# Nanobody design review: a helical site on an integrating conjugative element protein

The site on this integrating conjugative element protein posed a problem of mixed chemistry. Its helices and neighbouring loops presented aliphatic and aromatic side chains among polar and charged ones, so a binder had to cover greasy surface without leaving polar groups buried and unpaired. All structures and binding outcomes here came from computational predictions, and none was measured.

Target sequence: MKRILGLIVFVSFQSIGADIYSIDVFVNHEQASRVKNCHDNCQIYDLDSTEVLLNSFFGELSSDIDEAYSVVEKKLNLPEWKTHEAQIIEAQKTITKAFYLGVKKYPAIVINEKNVIYGITDVARAVNDFMSNEDNR

Starting nanobody: EVQLVESGGGLVQPGGSLRLSCAASGFLVILFLMSWVRQAPGKGLEWIGDIDIEGDTIYNPSLKSLVTISRDNSKNTLYLQMNSLRAEDTATYYCARLNFPFSDISFWGQGTTVTVSS

Numbering runs sequentially along each chain and follows no antibody scheme. Target residues are marked as such, and all others belong to the nanobody. Each mutant was compared with the parent, the best design at that point.

## CDR1 and the CDR3 rim

When F32→H/P101→G was introduced, the predicted complex was weaker. In CDR1, F32 had rested against target L54, whereas histidine only grazed target Q92. Position 101 in CDR3 stayed peripheral. Either the lost hydrophobic contact or a more flexible CDR3 could have been responsible.

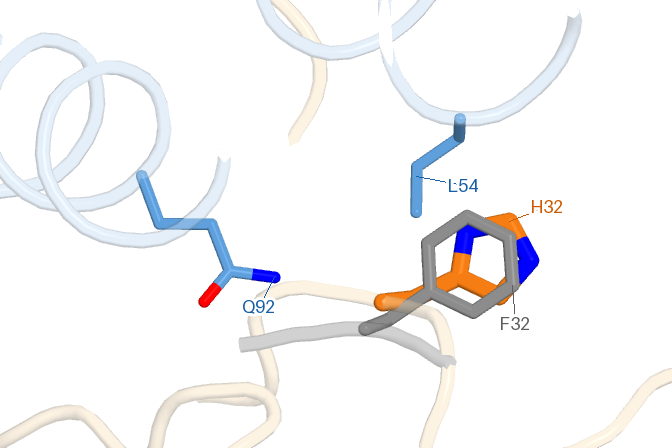
F32→H near target L54 and Q92, with the old side chain gray, the new one orange and target residues blue. In every panel, a dashed line is a polar contact in that particular model; the text goes by what most predictions agree on, which may be fewer bonds.

The L28→K mutant was predicted to bind about as tightly as the parent, which was retained. This CDR1 leucine had nestled among target I65, A68, Y69 and V72, and lysine kept only the tyrosine contact. Its methylene chain may have partly stood in for leucine.

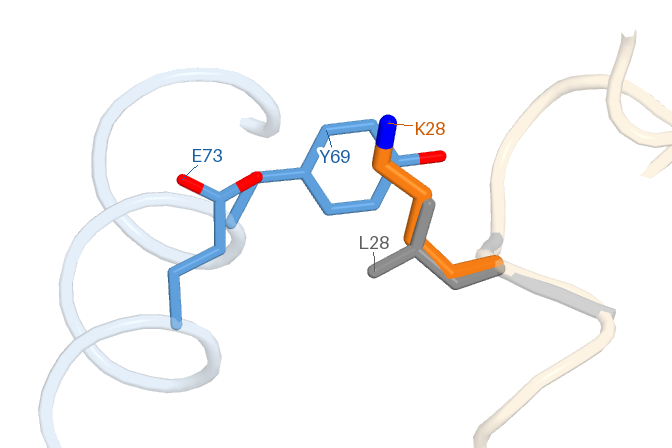
L28→K near target Y69 and E73, with the old binder superimposed on the new pose.

My read of the prediction for P101→D was probably no real difference in affinity, and it was not kept. Proline had skimmed target K104, and aspartate skimmed target Y106. The new charge formed no salt bridge with the lysines of that target loop.

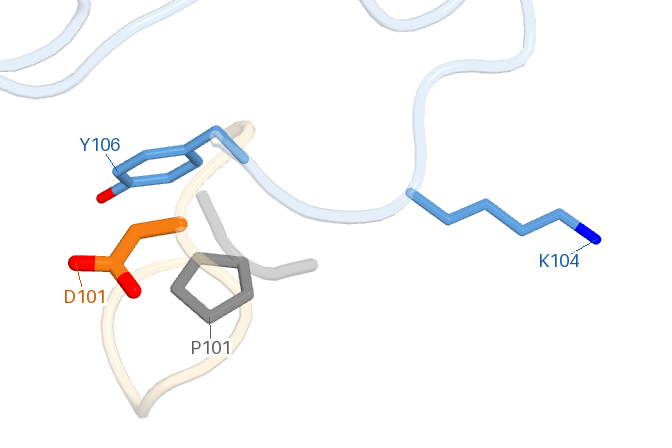
P101→D beside target K104 and Y106.

## CDR1 and CDR2 along the helices

With S35→Y, the modelled complex was about as tight as before, so serine stayed. The tyrosine, at the end of CDR1, turned a glancing contact with target T96 into close packing and a hydrogen bond. However, L33 and D50 lost their packing against that threonine, suggesting an even trade.

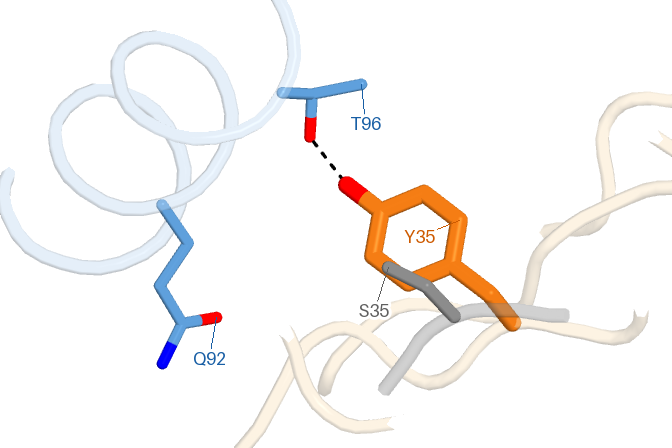
S35→Y beside target Q92 and T96.

The E54→D mutant in CDR2 was expected to bind much like the parent and was set aside. Aspartate kept the hydrogen bond to target W81 and the contact with target I89, but no longer lay closely against target W81 and E85. Shortening the side chain did not remove the like-charge pairing with target E85.

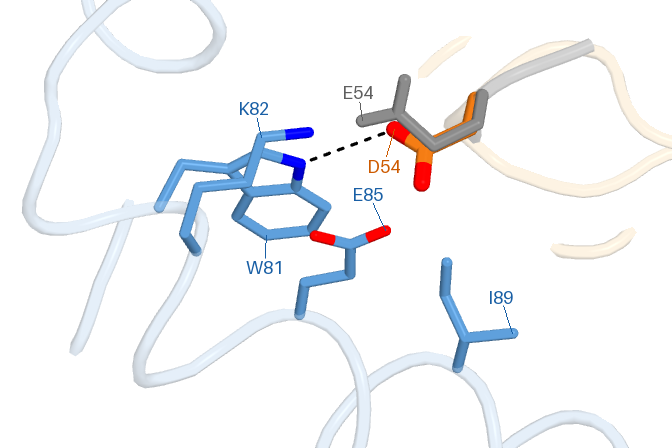
E54→D among target W81, K82, E85 and I89.

For L28→I, the prediction suggested no real change in affinity, and leucine remained. Isoleucine lost target I65 but still covered target A68, Y69 and V72. Together with the lysine result, this implied a tolerant position.

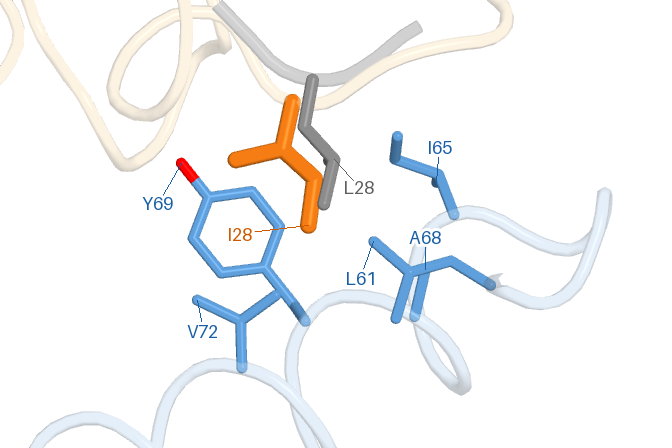
L28→I with target L61, I65, A68, Y69 and V72.

When L31→F/L33→F was introduced in CDR1, the predicted complex was far weaker. L31 had contacted target F58 and V72, with a backbone hydrogen bond to target Q92, while L33 had lain along target Q92, K93 and T96. The mutant could not be placed reliably, so its contacts were unknown. One or both rings may have been too bulky for the space.

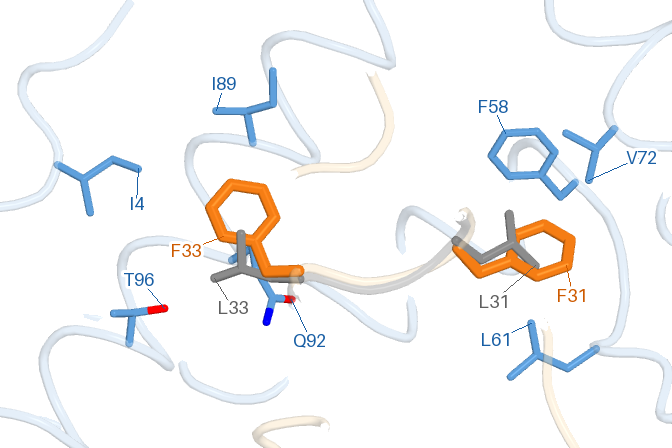
L31→F/L33→F with target residues including F58, V72, Q92 and T96.

## CDR3 around target F99, and the CDR1 flank

The L98→M mutant was predicted to bind more tightly and became the parent. Both side chains met target F99 from CDR3, so the local contact did not explain the gain. Elsewhere, L33 shifted from target K93 and T96 to target I95, while I53 gained target I88 and a backbone hydrogen bond to target Q92. Flexible methionine may have let this particular interface settle differently.

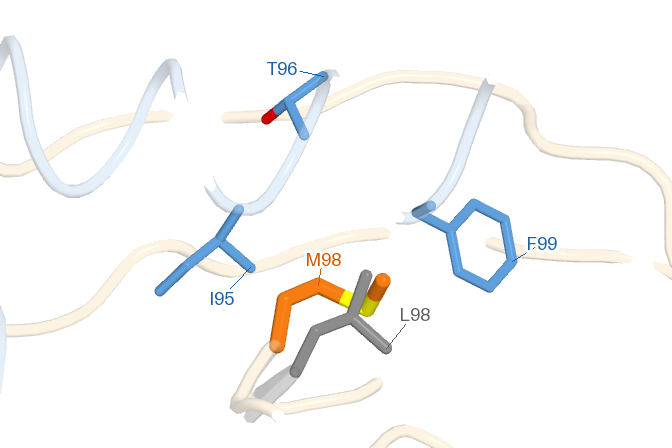
L98→M near target I95, T96 and F99.

My read on G26→S/F102→L was a probable gain in predicted affinity, and both substitutions were carried forward. Position 26 in CDR1 remained marginal, near target S62, S63 and I65. In CDR3, F102 had reached target I95, A98 and F99, while leucine kept only the last. D52 gained a salt bridge to target K93, and E54 moved clear of target E85. Better charge pairing in CDR2 was a plausible cause, but neither substitution could be credited alone.

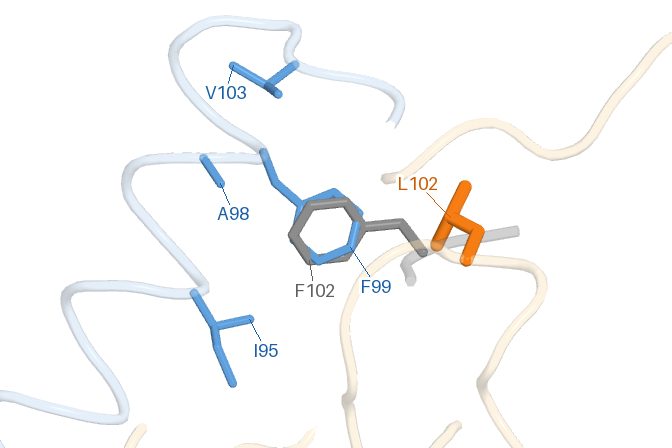
F102→L with target I95, A98, F99 and V103.

When M98→L was made in this parent, the computed complex was far weaker. Leucine still met target F99, but L33 lost target I95, D52 lost target Q92 and I53 lost target I88. This partly reversed the earlier rearrangement, suggesting that position 98 influenced how the other loops sat.

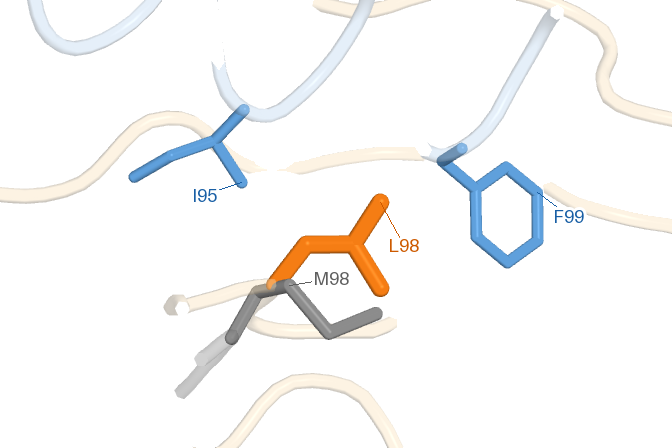
M98→L beside target I95 and F99.

The N99→M mutant was predicted to bind far less tightly than the parent. This CDR3 asparagine had only brushed target I95 and F99, and methionine brushed just the former. Farther away, W47 and D50 lost packing against target T96, and D52 against target Q92. The asparagine may have supported the loop's shape, since its direct contacts explained little.

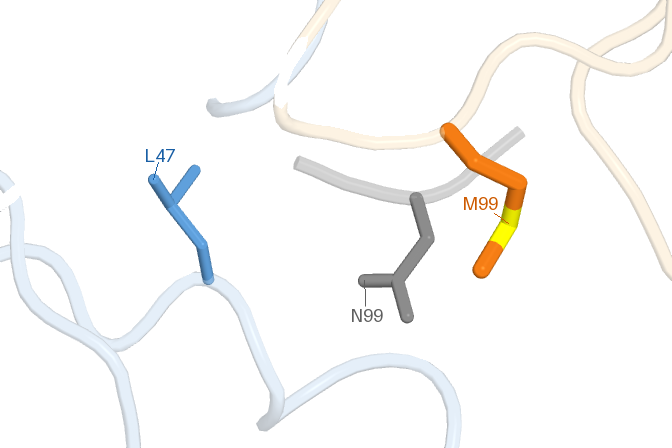
N99→M shown with target L47.

For F27→M/F32→T in CDR1, the prediction pointed to a large loss in affinity. F27 had scarcely reached target I65, and F32 had covered target L54. No dependable binding geometry emerged for the mutant. Both mutants lacking F32 had fared worse, consistent with a need for its ring, but each carried a second substitution.

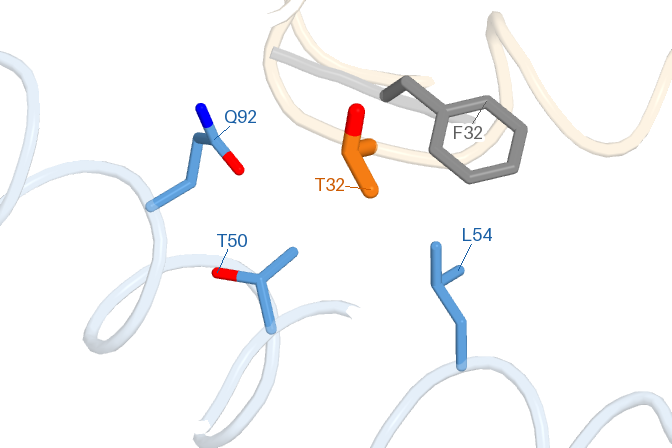
F32→T near target T50, L54 and Q92.

When I30→F/M98→L was introduced, the modelled complex was tighter, and this mutant became the parent. In CDR1, I30 had by then no stable target contact, whereas phenylalanine lightly touched target Y69, V72 and L76. L98 now reached target I95 as well as target F99. Only F30 separated this design from the much poorer M98→L mutant, so it accounted for the rescue. Its faint contacts did not show how, though it may have helped to seat CDR1.

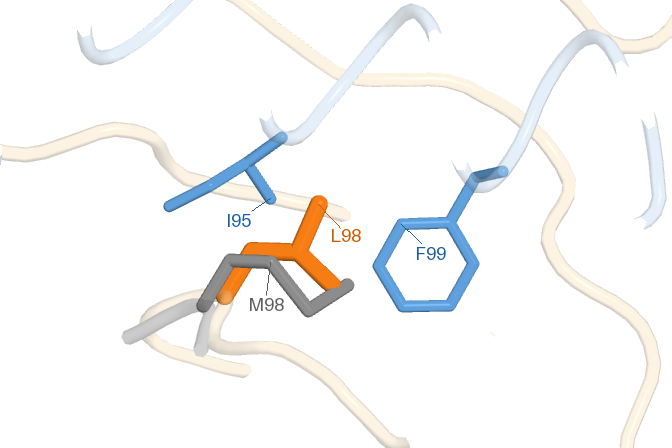
M98→L, made alongside I30→F, with target I95 and F99.

## The acidic CDR2 patch and the target loops

The S26→G/E54→D mutant was computed to bind about as tightly as the parent and was not adopted. Position 26 kept its faint contacts with target S62, S63 and I65. Aspartate stayed against target I89 but lost the salt bridge that E54 now made with target K93. That bridge appeared dispensable, perhaps because D52 and D56 paired with the same lysine.

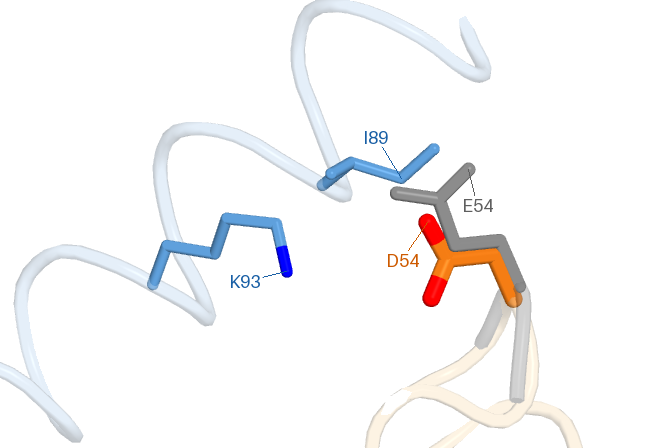
E54→D beside target I89 and K93.

My read on D52→T/F100→L was a large loss in predicted affinity. Threonine gave up the salt bridge to target K93 and only grazed target Q92, while E54 and D56 lost their bridges too. In CDR3, F100 had fitted among target L47, A98, F99 and V103 through Y106, but leucine held only target L47 and Y106. Lost charge pairing, reduced burial or both could have explained the drop.

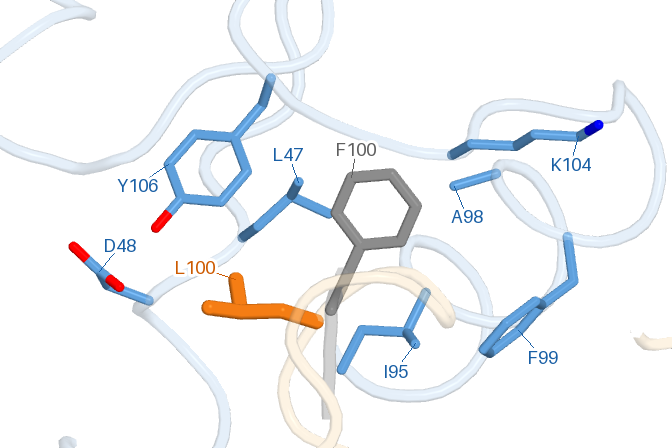
F100→L among target L47, D48, I95, A98, F99, K104 and Y106.

## The whole interface

The best design in the series carried G26→S/I30→F/F102→L relative to the start, with position 98 back at leucine. Its predicted binding was far better than that of the starting nanobody.

Final sequence: EVQLVESGGGLVQPGGSLRLSCAASSFLVFLFLMSWVRQAPGKGLEWIGDIDIEGDTIYNPSLKSLVTISRDNSKNTLYLQMNSLRAEDTATYYCARLNFPLSDISFWGQGTTVTVSS

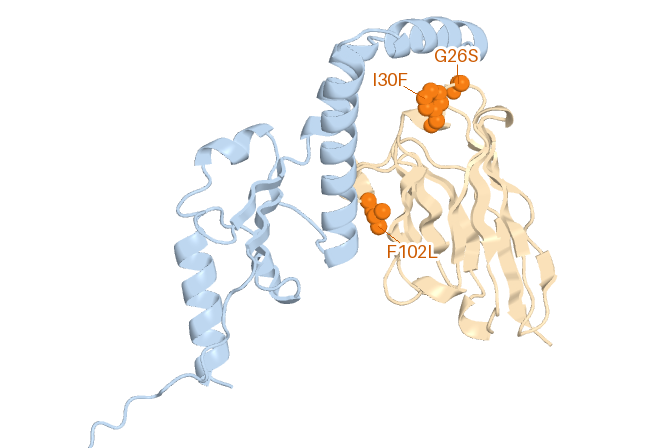
The final complex, with the target pale blue, the binder pale orange and the side chains that differ from the start as orange spheres.

The predictions favored hydrophobic coverage from CDR1 and CDR3. In CDR1, L31 met target F58 and V72, F32 met target L54, and L33 met target Q92 and I95. L28 covered the patch around target Y69 but tolerated replacement. Target F99 was surrounded by framework W47 and by L98, F100 and L102, with the ring of F100 extending to the adjoining target loop. Methionine was preferred at 98 while position 30 was isoleucine, whereas leucine did well alongside F30.

In CDR2, the favored design combined I53 against target W81, I88 and I89 with an acidic cluster of D52, E54 and D56 around target K93. D50 hydrogen-bonded to target T96, and the backbones of L31 and I53 to target Q92.

The predictions argued against replacing N99 with methionine. On the evidence of paired substitutions only, they also disfavored enlarging L31 and L33 to aromatics, removing the ring of F32, and neutralizing D52 while shrinking F100.